Client: The target is an HTH iclR-type domain-containing protein: MDDKKTPASGPPHRMGQQRQRQRILELVRQHAEAVDAAELAAQTGLHPTTVRFHLDALCSDGIVERTRLARPSVGRPRTGYLAVRERLGYRTLAEILALELGDTTDKRRRRAQAAGRRWAERIANDSTREDIAPQNTSNQPGQPAELAIRAALIARVFDRMGFGPELQPAAGSTRARHQTIHLHSCPVRELARAHPEVSCALHQGLLQGLLANWAETEGDSAASRSAMRAELEPFVQPELCLVRVTGHD

The starting minibinder is: SEEERLARQFLREYREAYRRRHGRDSDPIFVIEPLRDGDDVIVAKNDDDERFGEDFLRDFQRRHR

The two are predicted to dock like this:
Amino acid sequence: MDDKKTPASGPPHRMGQQRQRQRILELVRQHAEAVDAAELAAQTGLHPTTVRFHLDALCSDGIVERTRLARPSVGRPRTGYLAVRERLGYRTLAEILALELGDTTDKRRRRAQAAGRRWAERIANDSTREDIAPQNTSNQPGQPAELAIRAALIARVFDRMGFGPELQPAAGSTRARHQTIHLHSCPVRELARAHPEVSCALHQGLLQGLLANWAETEGDSAASRSAMRAELEPFVQPELCLVRVTGHD
Amino acid sequence: SEEERLARQFLREYREAYRRRHGRDSDPIFVIEPLRDGDDVIVAKNDDDERFGEDFLRDFQRRHR
Repeated sequence: MDDKKTPASGPPHRMGQQRQRQRILELVRQHAEAVDAAELAAQTGLHPTTVRFHLDALCSDGIVERTRLARPSVGRPRTGYLAVRERLGYRTLAEILALELGDTTDKRRRRAQAAGRRWAERIANDSTREDIAPQNTSNQPGQPAELAIRAALIARVFDRMGFGPELQPAAGSTRARHQTIHLHSCPVRELARAHPEVSCALHQGLLQGLLANWAETEGDSAASRSAMRAELEPFVQPELCLVRVTGHD
Repeated sequence: SEEERLARQFLREYREAYRRRHGRDSDPIFVIEPLRDGDDVIVAKNDDDERFGEDFLRDFQRRHR
């Protein structure tokens, strides 16, 4: 009777084929640079032929990739192995973190706005970034020139983030004392559609914090008189958002 | 997706590392792609939590390139 199809033929302490393959994968993942089969054999105690067998299977599955190891001098190149690594995408991470901000829309909105204000503080504290920091000016507070300066600074911040801002002309609108910035290219548009109470609220908090911090930097603690507001109006068209900066009222 | 799995792994490891360091659960954080210059930004409740988060994110990205 020789029908046993239970191939437990090795000693009881031997690693199974699946465990060996997983161990090899874990070791490849631990190396920042490509590693060859001989090194993995030394680390696992497996024969190099066995290690290559498992590496070939992992490569066939797309989990490991082959590359050529660098050599300091002329010689035969050796095959190195790297784990195929998925990069952490900011959009995906941001969406998962959005769900963790709170169990209600209002709680998520409040927390996102607060985070936006903290973000503005980081920008203000990075005063070495002159293209987004307030400039020394002699403009009178509350004048149309001050509003235009603030709107241009907001546009520069959003430009650096990739929003594609377009500052609108003030002609015909100076009586209302406001400036409009068109945002053509939201880099997180899908997140903003799925969770506006997070994405849009975050940027609303950023706008509020930038204006507040710039007012404090100018030493005008008459911030009651510099009640300049900036409001984000999301999706006024399917691919267009607005920022409206409004002066004193 | 594999990207989604990696992000969830980030969140689990972050919470565990934070709890180990501080003996309490962390408050929520944001990871922001803040400026075209390319530095990632963590926004949290206070400066210490932001610094912890930035160090953890940097280490996580290095391990998972």

Consultant: All structures and binding outcomes here are computed predictions, not measurements.

Client: In the first round, which way does the binder mutation Glu3Gln push binding?

Consultant: Sharply upward, in the prediction. Glu3, in the first helix, hydrogen-bonds to target Thr92 and the Gly89 backbone. Gln3 bonds to target Glu86 and the Arg87 and Gly89 backbones, and rests against Leu88 and Thr92. Its neutral amide both donates and accepts hydrogen bonds, which probably suits this loop. This variant becomes the parent sequence.

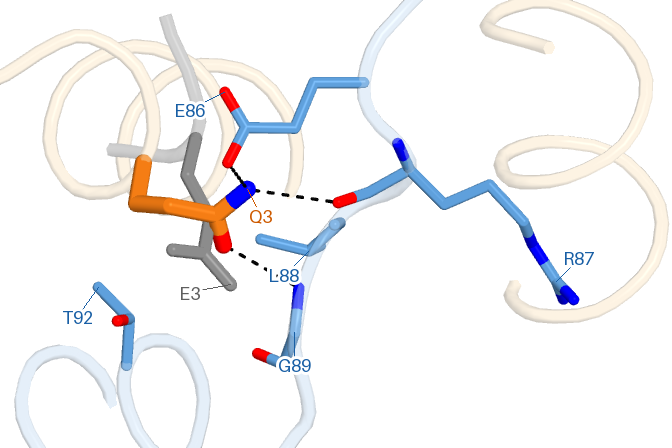
Glu3Gln beside target Glu86, Arg87 and Gly89, with the old side chain gray, the new one orange and target residues blue. The close-ups each come from a single predicted structure, whose polar contacts are dashed; the discussion ignores those that don't recur across predictions.

Client: Would His64Tyr make a stronger or weaker candidate?

Consultant: Neither; predicted binding is equivalent. Both side chains, late in the second helix, only graze target Arg85. The parent sequence stays.

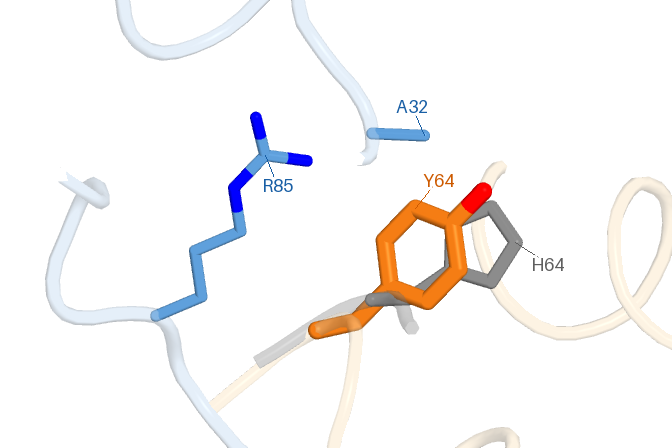
His64Tyr with target Ala32 and Arg85.

Client: Is Glu33His worse at binding than the parent sequence?

Consultant: No, they're computed to be comparable. This first-strand position trades contacts with target Trp119, Met161, Val188 and His203 for packing against Tyr90. New salt bridges elsewhere may compensate. Glu33 is retained.

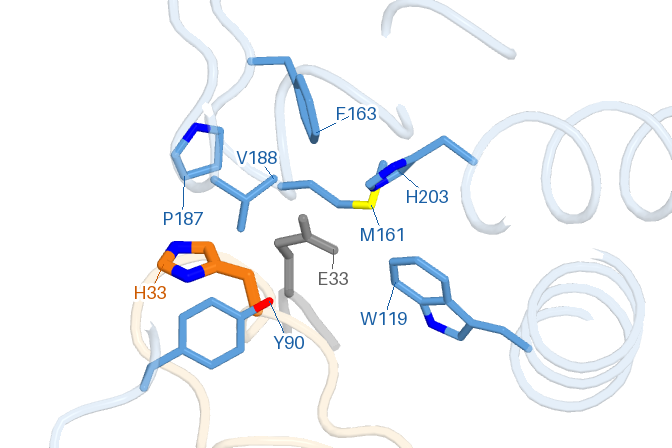
Glu33His with target Tyr90, Trp119 and His203.

Client: True or false: Ala7Phe impairs recognition of the target?

Consultant: True, and severely, by prediction. Ala7, in the first helix, nestles against target Thr92, Leu93 and Ile96. Phenylalanine touches Leu88 instead of Thr92, the binder shifts, and its Gln3 loses the bond to target Gly89. The ring seems too bulky here.

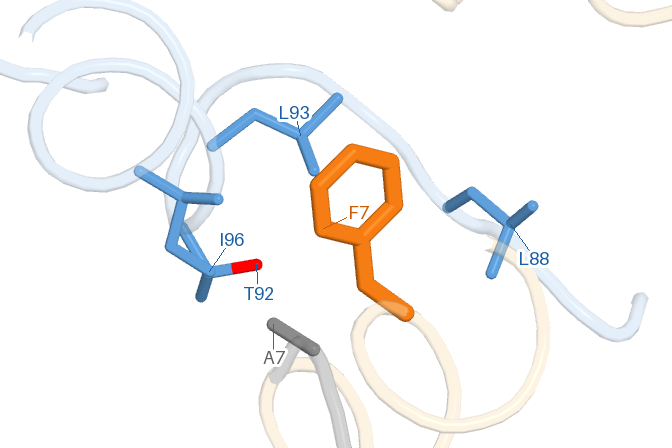
Ala7Phe with target Leu88, Thr92, Leu93 and Ile96.

Client: Suppose someone swaps in Asp47Gly. Is that an upgrade?

Consultant: No, a large predicted downgrade. Asp47, in the second helix, forms a salt bridge with target Arg118. Glycine leaves a backbone hydrogen bond to target Arg122 in a shifted pose. Losing the charge is a likely cause.

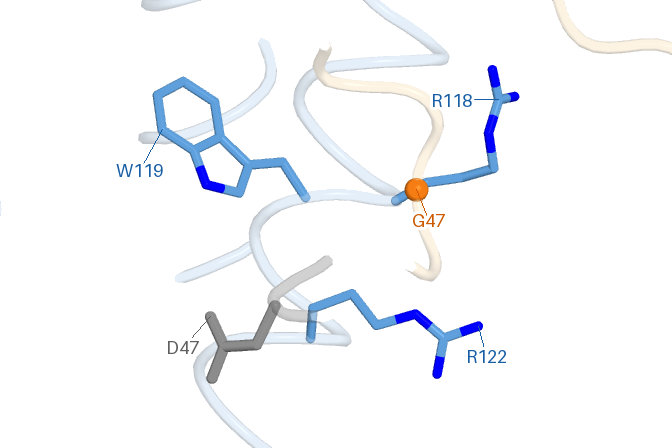
Asp47Gly with target Arg118 and Arg122, the old binder overlaid on the new pose.

Client: Where does Asp47Ser take binding?

Consultant: Far downward, as modelled. The pose again moves, with the same backbone bond replacing the bridge to target Arg118. Serine is polar and less flexible than glycine, so the missing charge looks like the shared problem.

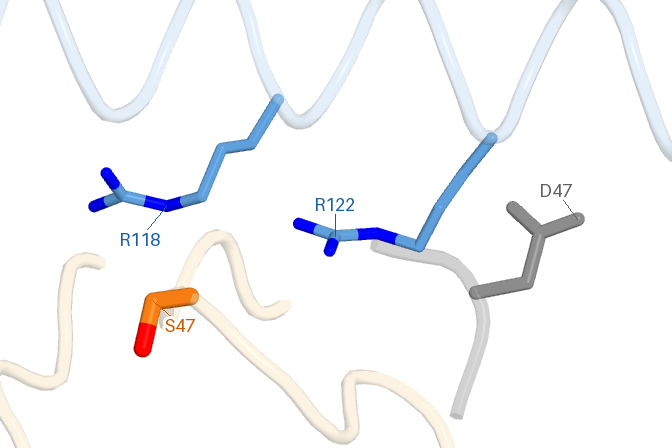
Asp47Ser with target Arg118 and Arg122, the old binder overlaid on the new pose.

Client: Is Val31Ala a stronger or weaker candidate?

Consultant: Much weaker, the prediction says. Val31, on the first strand, lies against target Tyr90, Leu93 and Ala94. Alanine meets target Trp119 instead as the binder repositions. A methyl group is probably too small to hold that hydrophobic patch.

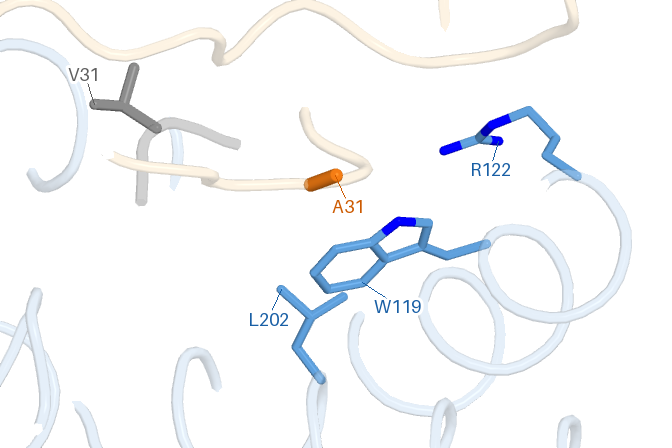
Val31Ala with target Trp119, Arg122 and Leu202, the old binder overlaid on the new pose.

Client: Does Val41Phe bind worse than the parent sequence?

Consultant: Yes, it's predicted to be worse. This second-strand position leaves target Tyr90 for Trp119 and Arg122, while binder Asp40 loses its backbone bond to that arginine. The larger ring may disturb its neighbours.

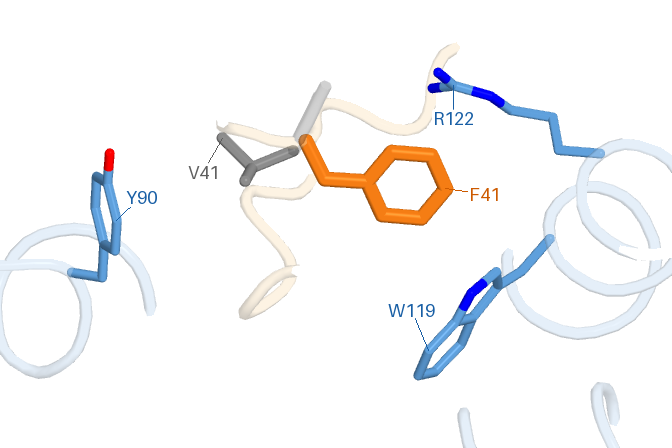
Val41Phe with target Tyr90, Trp119 and Arg122.

Client: True or false: Val43Glu impairs recognition?

Consultant: True; expected binding falls steeply. Val43, on the second strand, sits against target Ala115 and Arg118. The variant has no reliable placement, so its contacts are unknown. Burying a charge may be costly, even near arginine.

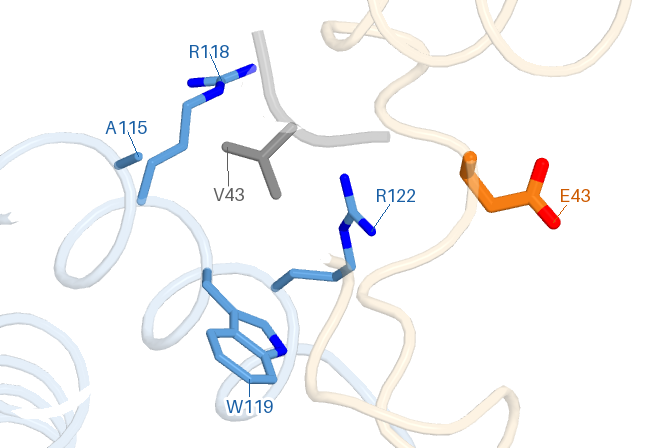
Val43Glu overlaid on the earlier pose, with target Ala115, Arg118 and Trp119.

Client: Would swapping in Leu6Val be an upgrade?

Consultant: No, a major computed downgrade. Leu6, in the first helix, leans on target Leu88, which the shorter valine hardly reaches. Binder Gln3 also loses its bonds to the target backbone, suggesting that leucine helps seat it.

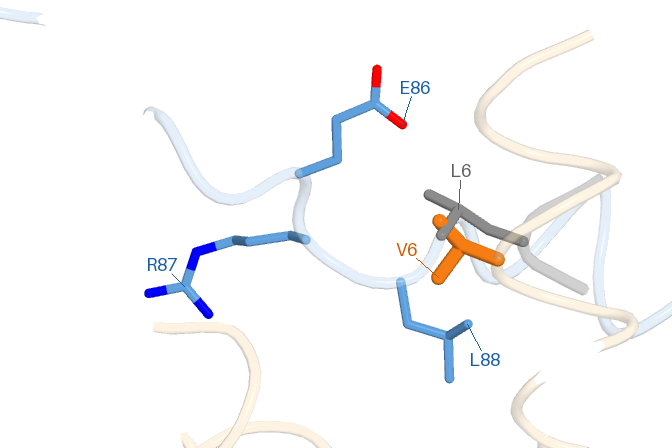
Leu6Val with target Glu86, Arg87 and Leu88.

Client: In which direction does Gln3Trp push binding?

Consultant: Steeply downward, by prediction. No trustworthy pose emerges to explain it, but the bulky indole presumably cannot reproduce glutamine's hydrogen bonds to the target loop.

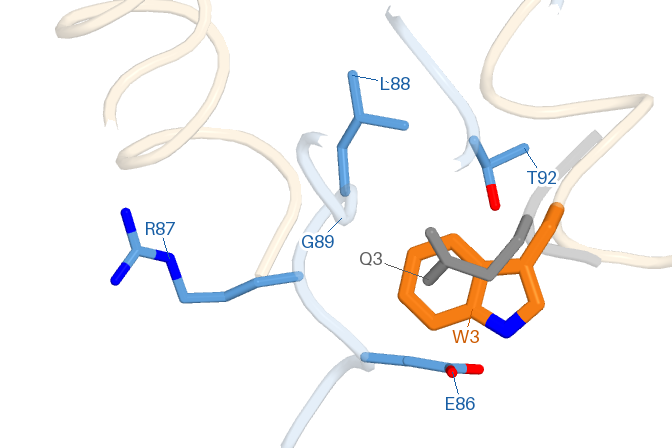
Gln3Trp overlaid on the earlier pose, with target Glu86, Arg87 and Gly89.

Client: And Gln3Phe, stronger or weaker?

Consultant: Far weaker, as modelled. Phenylalanine keeps only the contact with target Thr92 and makes no hydrogen bonds to the loop. Together with glutamate and tryptophan, it points to a preference for the amide.

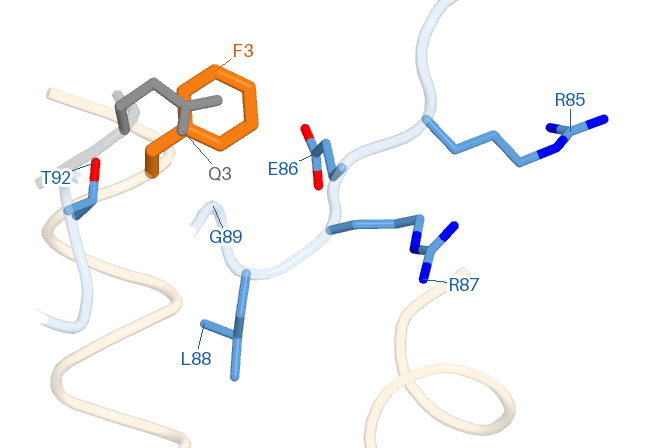
Gln3Phe with target Glu86, Arg87, Gly89 and Thr92.

Client: Is Asn46Glu worse than the parent sequence?

Consultant: Yes, predicted binding is much worse. Asn46, in a binder loop, only brushes target Arg118. Glutamate bonds through its backbone to target Arg122, gaining no salt bridge, and the pose shifts. These contacts don't explain so large a drop.

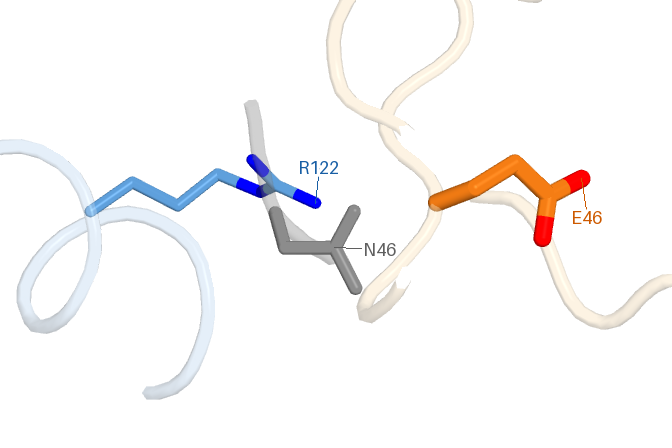
Asn46Glu with target Arg122, the old binder overlaid on the new pose.

Client: True or false: Glu50Asp impairs recognition?

Consultant: True, and the computed loss is large. Glu50, in the second helix, bridges to both target Arg118 and Arg122. Aspartate pairs only with Arg122, and the binder moves. The charge is unchanged, so reach appears to matter.

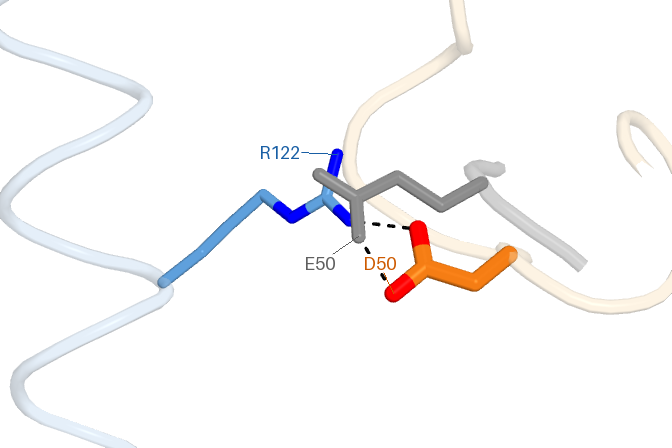
Glu50Asp with target Arg122, the old binder overlaid on the new pose.

Client: Suppose Val31Ile goes in. Is that an upgrade?

Consultant: Yes, a predicted upgrade. Isoleucine keeps the contacts with target Tyr90, Leu93 and Ala94 and adds Leu97. Its extra carbon probably fills the patch better, consistent with alanine's poor showing. It joins Gln3 in the parent sequence.

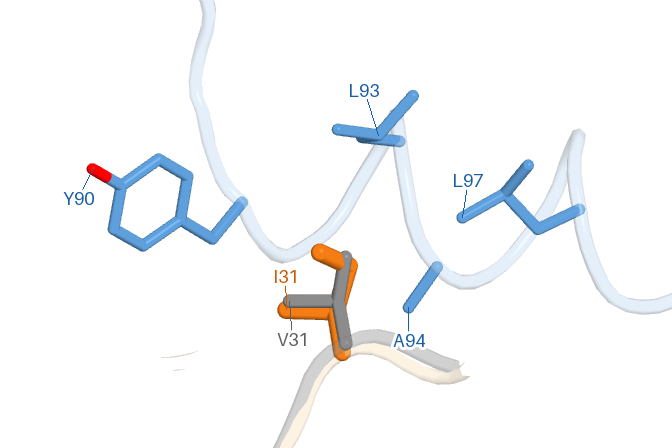
Val31Ile with target Tyr90, Leu93, Ala94 and Leu97.

Client: Which way does Arg15Tyr move binding?

Consultant: Upward, in the prediction, and it is carried forward. Arg15, in the first helix, forms a salt bridge with target Glu100, which tyrosine merely skims. However, the pose shifts: binder Gln3 loses its bond to target Glu86, while binder Asp27 gains salt bridges to target Lys107 and Arg111. Tyrosine's own contacts don't explain the gain, so the benefit may be indirect.

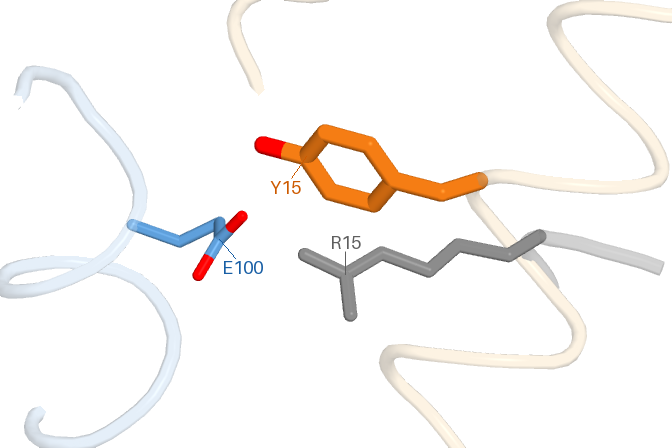
Arg15Tyr with target Glu100.

Client: Which design comes out best overall?

Consultant: Glu3Gln/Arg15Tyr/Val31Ile, with a confidently modelled interface and far better predicted binding than the start: SEQERLARQFLREYYEAYRRRHGRDSDPIFIIEPLRDGDDVIVAKNDDDERFGEDFLRDFQRRHR

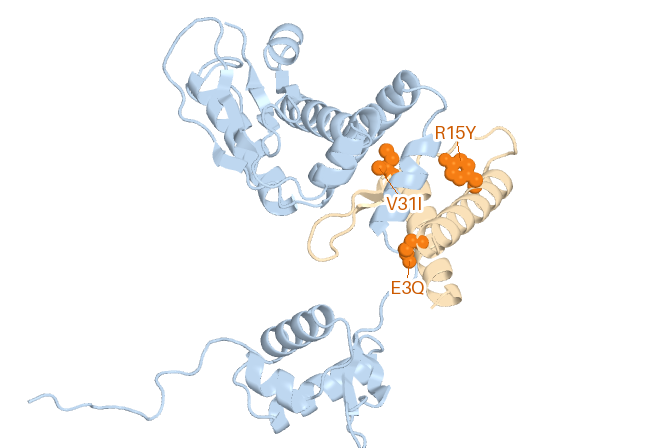
The final complex, with the target pale blue, the binder pale orange and the Glu3Gln/Arg15Tyr/Val31Ile side chains as orange spheres.

Client: What does this target want from a binder?

Consultant: In the binder's first helix, the predictions favor glutamine at position 3 to hydrogen-bond with the target's loop backbone, leucine at 6 to reach target Leu88, and a small residue at 7 against target Thr92, Leu93 and Ile96.

On the strands, they favor branched hydrophobic side chains: isoleucine at 31 and valine at 41 and 43. The exact partners depend on the pose. In the final complex, binder Ile32 takes over the target patch of Tyr90, Leu93, Ala94 and Leu97, while Ile31 meets target Leu101, Ala112 and Leu202, and both valines touch target Trp119.

Facing the target's basic residues, they favor acids: Asp47 for target Arg118, and the longer Glu50 for both Arg118 and Arg122. Binder Asp27 may help similarly, though no round isolates it. Tyrosine is preferred to arginine at 15, while positions 33 and 64 each tolerate the one replacement tried.

The predictions argue against aromatic rings at binder positions 3, 7 and 41, shorter side chains at 6, 31 and 50, glutamate at 3, 43 or 46, and removing the charge at 47.